Designing a minibinder against a LysR substrate-binding domain

The target was a LysR substrate-binding domain-containing protein from Limosilactobacillus fermentum: MEVAHQELSRAKQERIRFGLPPIIGNYFFPAYTPALLAAGLLQRLEVEDHGSRELTKMLAHGIIDMALLGSLAPLQQDSFSTQVITRAPIQIIVAPDHPLATQTAGVSFQDLKKEPFITLANEYVHAQAFHQVSRAAGVRPKVVFKTHDVHVLKTLVAKNSGISFLTTLALEPQDHLVALPLLDLGAPEFIISVATRANRLLSAPGQNLWNLLTSKGN

The starting binder was a helical protein of 66 residues: MTEREELYDLVESFMYKLEQQSGIPMAEQNFGEVFKLVYEEAKPLFPDFTKKEIFEVYLEVWEKFQ

The site ran from target R53 and the N122/E123 loop, along the helix bearing Q128, H131 and R135, to R140 and K146, and was rich in positive charge. The binder's first helix lay across it, pairing E3 and E6 with target R140, D9 with K146, and E19 with R53. The end of its second helix rested near target R135. Nothing was measured at the bench: all structures and effects on binding are model predictions.

Trial 1. P44F and L45F together greatly improved predicted binding. At the end of binder helix 2, F44 reached target G138 as well as R135, which the proline had touched. F45 kept the leucine's packing against S134, R135 and R140 but lost its backbone hydrogen bond. Target R140 also exchanged binder E3 and E6 for D9 as its salt-bridge partner. The flat rings probably suited the arginine side chains and the exposed surface at glycine. This pair became the baseline.

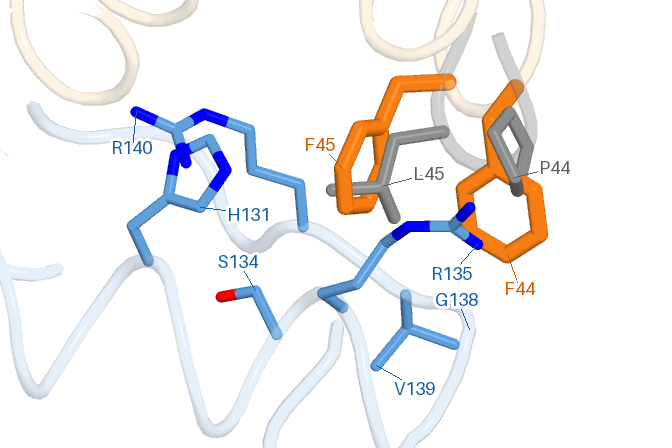
L45F and P44F near target S134, R135, G138 and R140, with old side chains gray, new ones orange and target residues blue. In every panel, a dashed line is a polar contact in that particular model; the discussion ignores those that don't recur across predictions.

Trial 2. With E12Q, K17E and F45Q, predicted affinity fell sharply, and the variant could not be placed reliably on the target. Binder E12 had hydrogen-bonded to target N122, K17 had only grazed the site, and F45 had covered S134, R135 and R140. Losing that ring was a plausible cause, though not an isolated one.

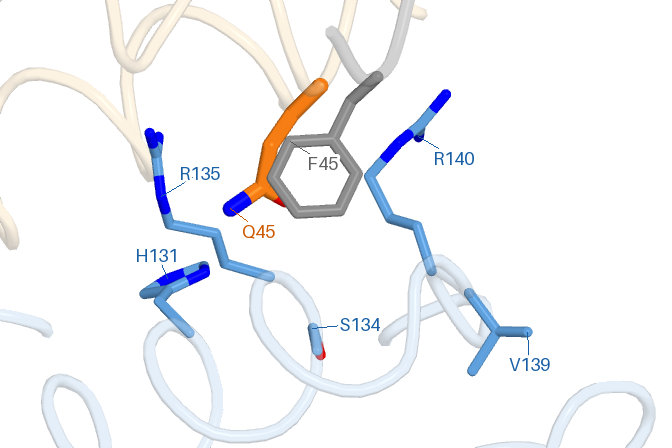
F45Q with target S134, R135 and R140.

Trial 3. S13L and S22Q left predicted binding essentially unchanged. Binder S13 had touched target N122 and hydrogen-bonded to H131; leucine gave up the bond and packed against N122, A127, Q128 and H131. The gain and loss may have canceled. Position 22 had no lasting contact either way, and the baseline stood.

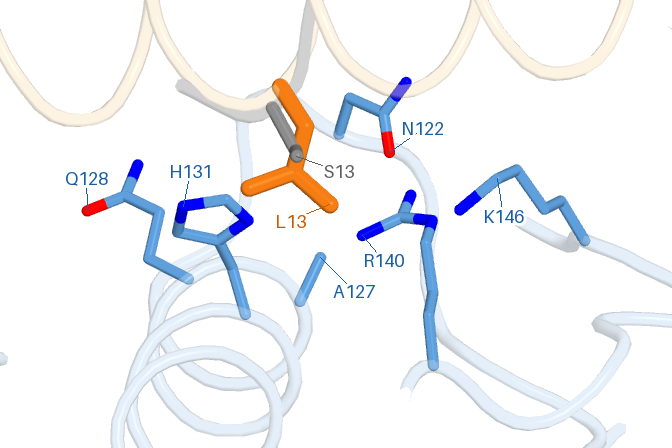
S13L among target N122, A127, Q128 and H131.

Trial 4. Combining L10Y with F44P was predicted to destabilize the complex. The restored proline only brushed target R135, where F44 had packed against both R135 and G138. Binder Y10 still touched H131 but traded R140 for R135, and the salt bridge from binder D9 to R140 disappeared. The result fitted a useful role for F44, although the bulkier tyrosine could have shared the blame.

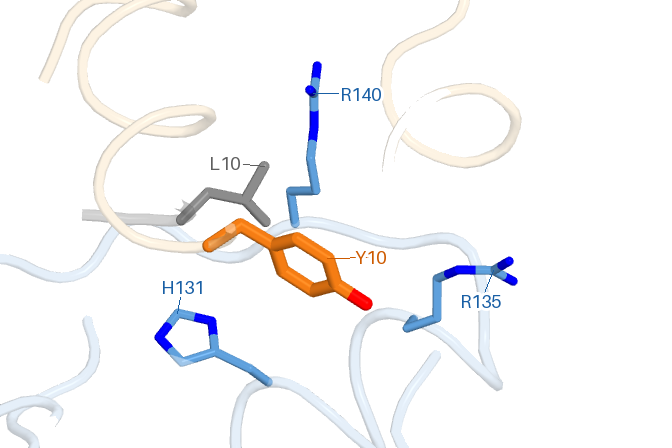
L10Y beside target H131, R135 and R140.

Trial 5. Predicted affinity rose with K17Y and K51E, and both were carried forward. Binder Y17, like the lysine, only skimmed target Q128, H131 and Q132, while position 51 stayed out of the interface. Binder L10 and S13 actually lost contacts, so the contacts did not explain the gain. Making the binder more negative may have helped against this basic site.

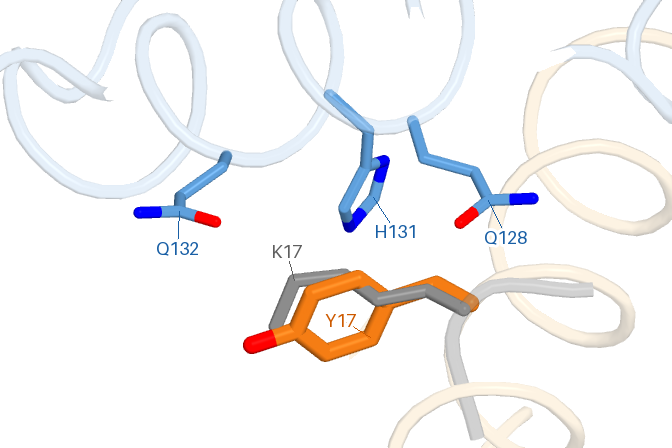
K17Y near target Q128, H131 and Q132.

Trial 6. F14L and E19Q strongly reduced predicted binding. Binder L14 still packed against target H131, though without an aromatic face. Q19 made a hydrogen bond to target R53 in place of the salt bridge, and binder Y16 lost its packing on the same arginine. A neutral amide was probably a poor substitute for the carboxylate.

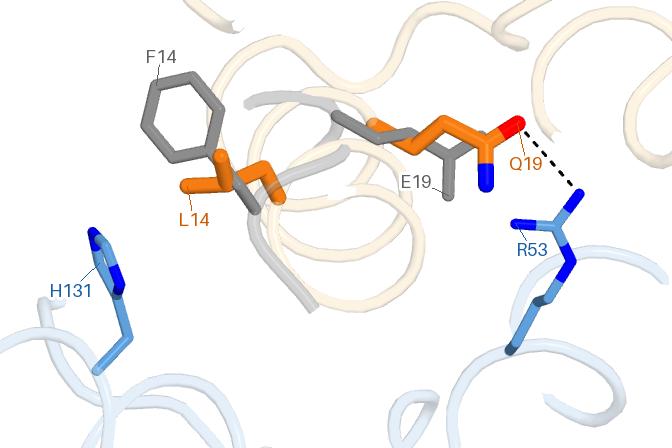
F14L and E19Q with target H131 and R53.

Trial 7. Y8R, S13L, P25I and K52E were together predicted to stabilize the complex, and became the new baseline. Only binder position 13 contacted the target, where leucine packed against N122, A127, Q128 and H131 and serine had made just glancing contact. Binder Y17 now lay on Q128 and hydrogen-bonded to Q132, and Q20 packed against R53. Better filling at position 13 may have helped, but S13L had brought no gain in trial 3, so it could not be given the credit alone.

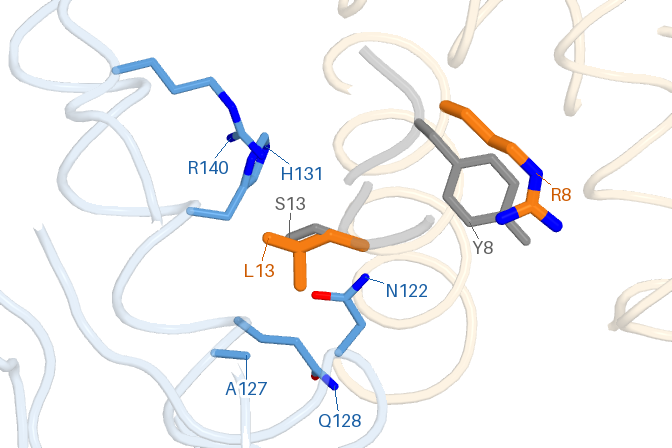
S13L and Y8R, with target N122, A127, Q128 and H131.

Trial 8. E12K, F14Y and F45H caused a large drop in predicted affinity. The binder shifted on the target. Its H45 turned to target H131, leaving the S134/R135/R140 patch, while Y14 lost the phenylalanine's packing on H131. K12 sat loosely near target R53, an unpromising pairing of like charges. Binder E6 and D9 also lost their salt bridges to K142 and R140, so the disruption extended beyond the changed residues.

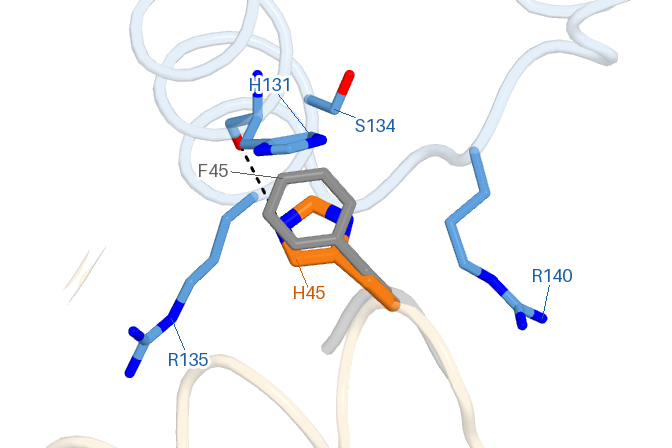
F45H near target H131, S134, R135 and R140, with the old binder superposed on the new pose.

Trial 9. After E40K and Y58F, predicted binding was about the same, and neither was kept. Neither binder position had a persistent target contact before or after, although binder E12 regained its hydrogen bond to target N122. Evidently a charge reversal outside the interface could be tolerated.

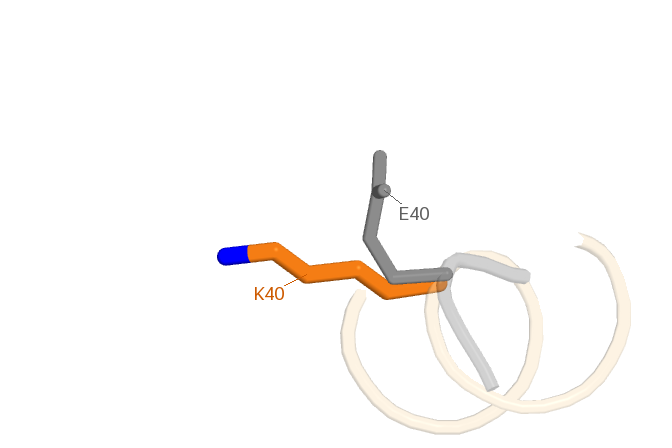
E40K, with no target residue near enough to be drawn.

Trial 10. D9L, E12Q and Y16F were predicted to destabilize the complex severely, and no dependable binding mode emerged. Binder D9 had hydrogen-bonded to target N122 and formed salt bridges with R140 and K146, none of which a leucine side chain could do. E12 had lain near N122, and Y16 had packed against R53, N122 and E123. Losing the aspartate seemed the likeliest cause, but the smaller changes were not tested separately.

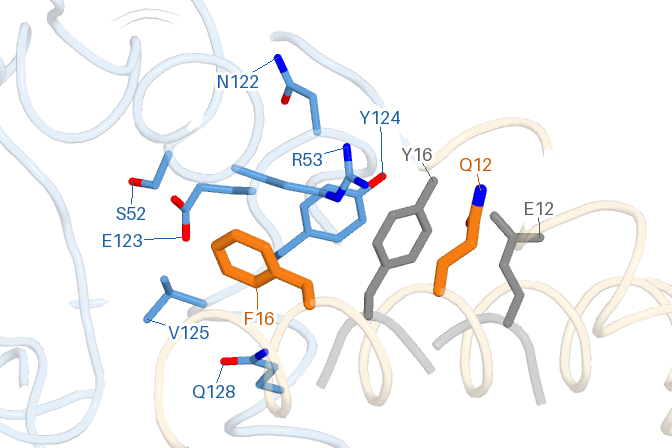
Y16F and E12Q near target R53, N122 and E123.

Trial 11. Predicted binding was reduced by E6Q and E19T. Binder Q6 packed on target K142 and hydrogen-bonded to the V143 backbone, but the salt bridge to K142 was gone. The short, neutral T19 hardly reached target R53. New contacts elsewhere apparently did not make up for losing the charge pairs at opposite ends of helix 1.

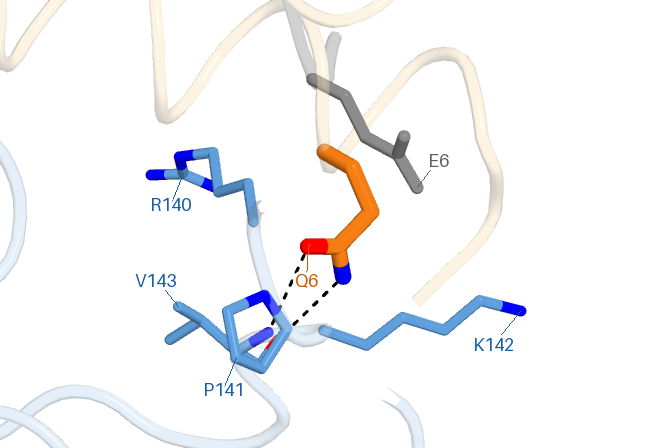
E6Q beside target R140, K142 and V143.

Trial 12. With E6G, D9F, Y16K and F45W, predicted affinity fell steeply and the binder's position became uncertain. The changes removed the acids that had paired with target K142, R140 and K146, put a positive charge where binder Y16 had packed on R53, and enlarged the ring facing R135. Glycine may also have weakened helix 1. Any of these could have contributed.

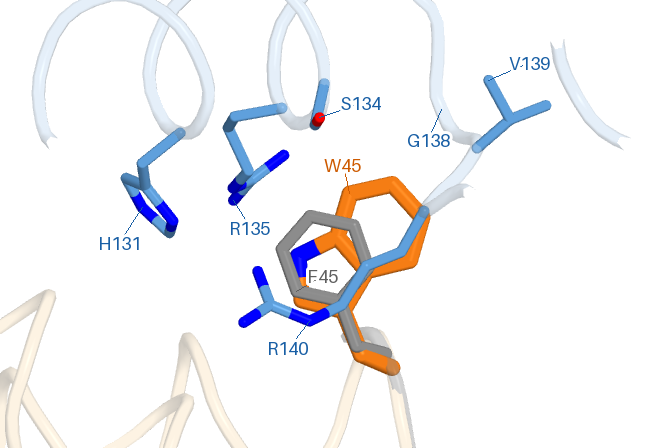
F45W near target S134, R135 and R140, with the variant superposed on the earlier design's pose.

Trial 13. Q20Y, E40K, F44E and F45W greatly reduced predicted binding. Binder Q20 had packed against target R53 and Q128 and hydrogen-bonded to the E123 backbone; tyrosine merely brushed V125. E44 lost the ring's contacts with R135 and G138, so an acid near an arginine was no guarantee of a salt bridge. W45 extended its packing to G138 and V139 without rescuing the variant, and K40 stayed clear of the target.

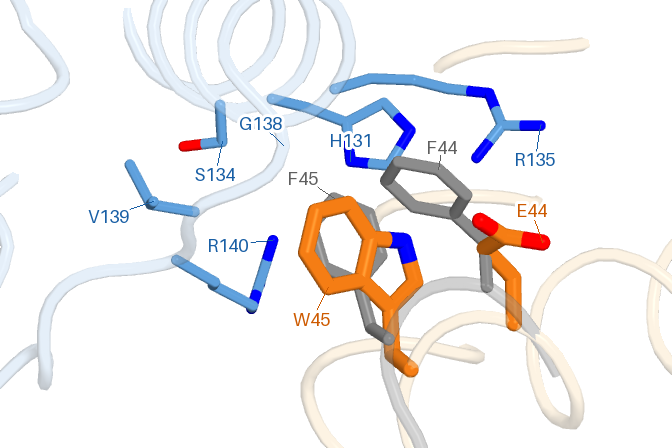
F45W and F44E with target S134, R135, G138, V139 and R140.

Trial 14. L13V, Y17R, E41R and F65W gave far lower predicted affinity, with no trustworthy placement of the binder. Valine shortened the side chain that had packed against target A127 and its neighbors, and R17 replaced the ring on Q128. Binder E41 had hydrogen-bonded to H131 and formed a salt bridge with R135, so arginine there probably introduced repulsion. F65 had made only marginal contact with target R53.

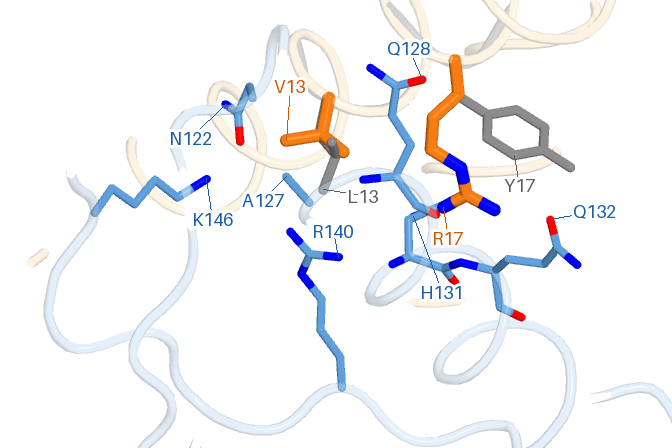
L13V and Y17R near target A127, Q128, H131 and Q132, with the variant overlaid on the earlier design's pose.

Trial 15. E19Q, Q20E and F45Y were predicted to destabilize the complex substantially. The salt bridge to target R53 moved from binder position 19 to 20, but Q20's bond to the E123 backbone was lost, as was binder Y16's packing on N122 and E123. Y45 touched V139 and R140, leaving S134 and R135. Keeping a charge pair with R53 was apparently not enough when the surrounding packing suffered.

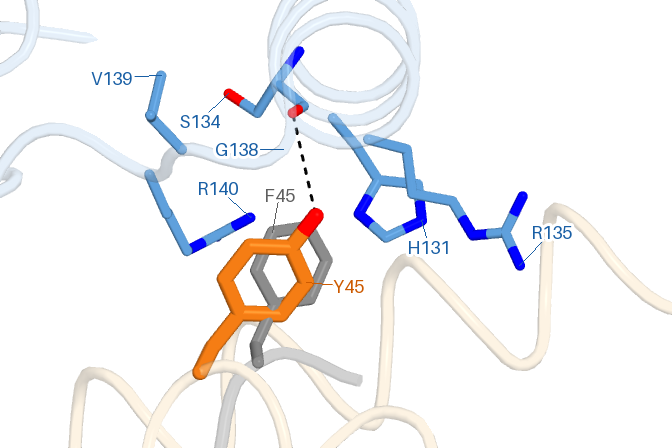
F45Y among target S134, R135, V139 and R140.

Trial 16. Predicted binding dropped heavily with Q20E and E41P, and no convincing docked arrangement remained. Unlike binder Q20, a glutamate side chain could not donate a hydrogen bond to the target's E123 backbone. Proline removed binder E41's polar contacts with target H131 and R135 and may have distorted helix 2 just ahead of F44 and F45.

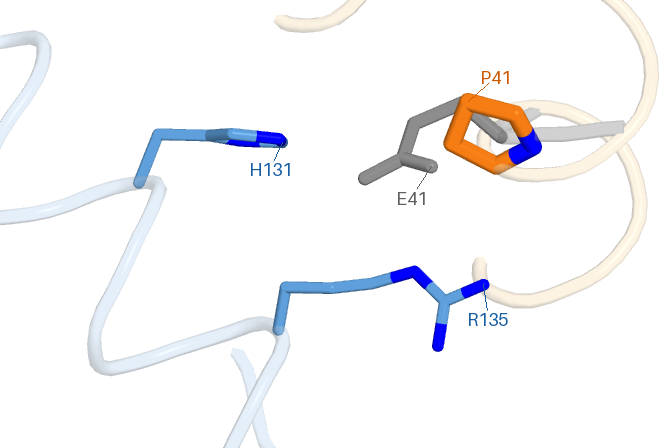
E41P beside target H131 and R135, with the variant overlaid on the earlier design's pose.

Trial 17. E3R, S22Q and F46Y improved predicted binding and were retained. Binder positions 3 and 22 had no stable target contact before or after, and Y46 gained only a light touch on target R140. Elsewhere, binder D9 packed against K146 and E12 hydrogen-bonded to N122, while Y17 lost its bond to Q132. These small adjustments offered no clear explanation for the gain.

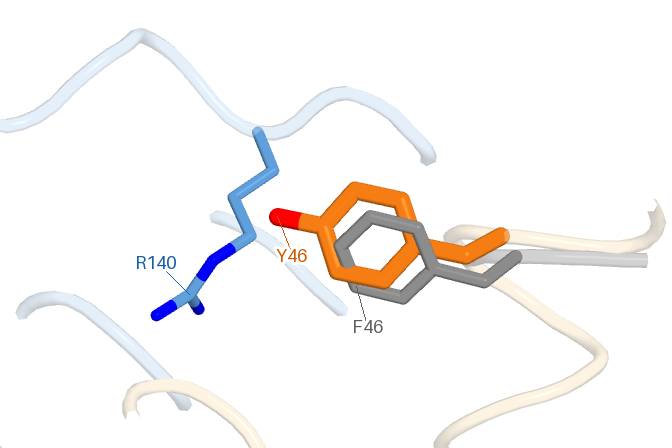
F46Y next to target R140.

The best design combined the changes from trials 1, 5, 7 and 17. Its interface was modeled with confidence, and its predicted binding was much stronger than at the start: MTRREELRDLVELFMYYLEQQQGIIMAEQNFGEVFKLVYEEAKFFYPDFTEEEIFEVYLEVWEKFQ

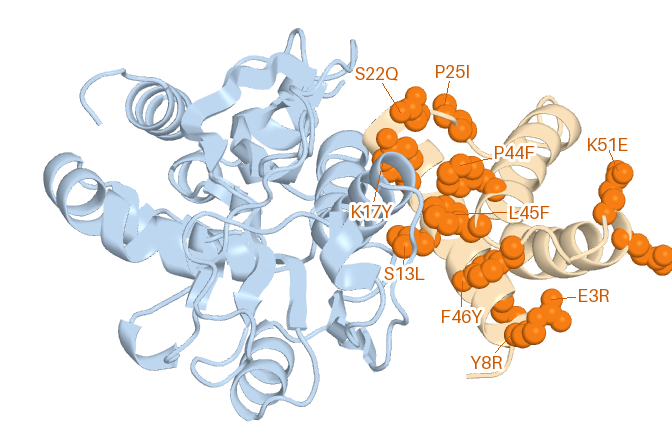
The final complex, with the target pale blue, the binder pale orange and side chains that differ from the start as orange spheres.

For this target, the predictions favored acids placed against its basic residues: binder E6 at K142, D9 at R140 and K146, E19 at R53, and E41 at R135. They also favored aromatic and hydrophobic packing, with binder F44 and F45 over the target's S134 to R140 stretch, L10 on R140, L13 and F14 against H131, Y16 on R53 and the N122/E123 loop, and Y17 on Q128. Polar contacts completed the interface, from binder E12 to N122, Q20 to the E123 backbone, and Q21 to the L72 backbone and Q128.

The predictions disfavored variants that neutralized those acids, put positive residues at binder positions 12, 16, 17 or 41, or replaced Q20, F44 or F45, even with tyrosine or tryptophan at 45. Charge changes away from the contact surface were better tolerated. Because every trial combined changes, these preferences rested on patterns across variants, and no single residue's contribution was isolated.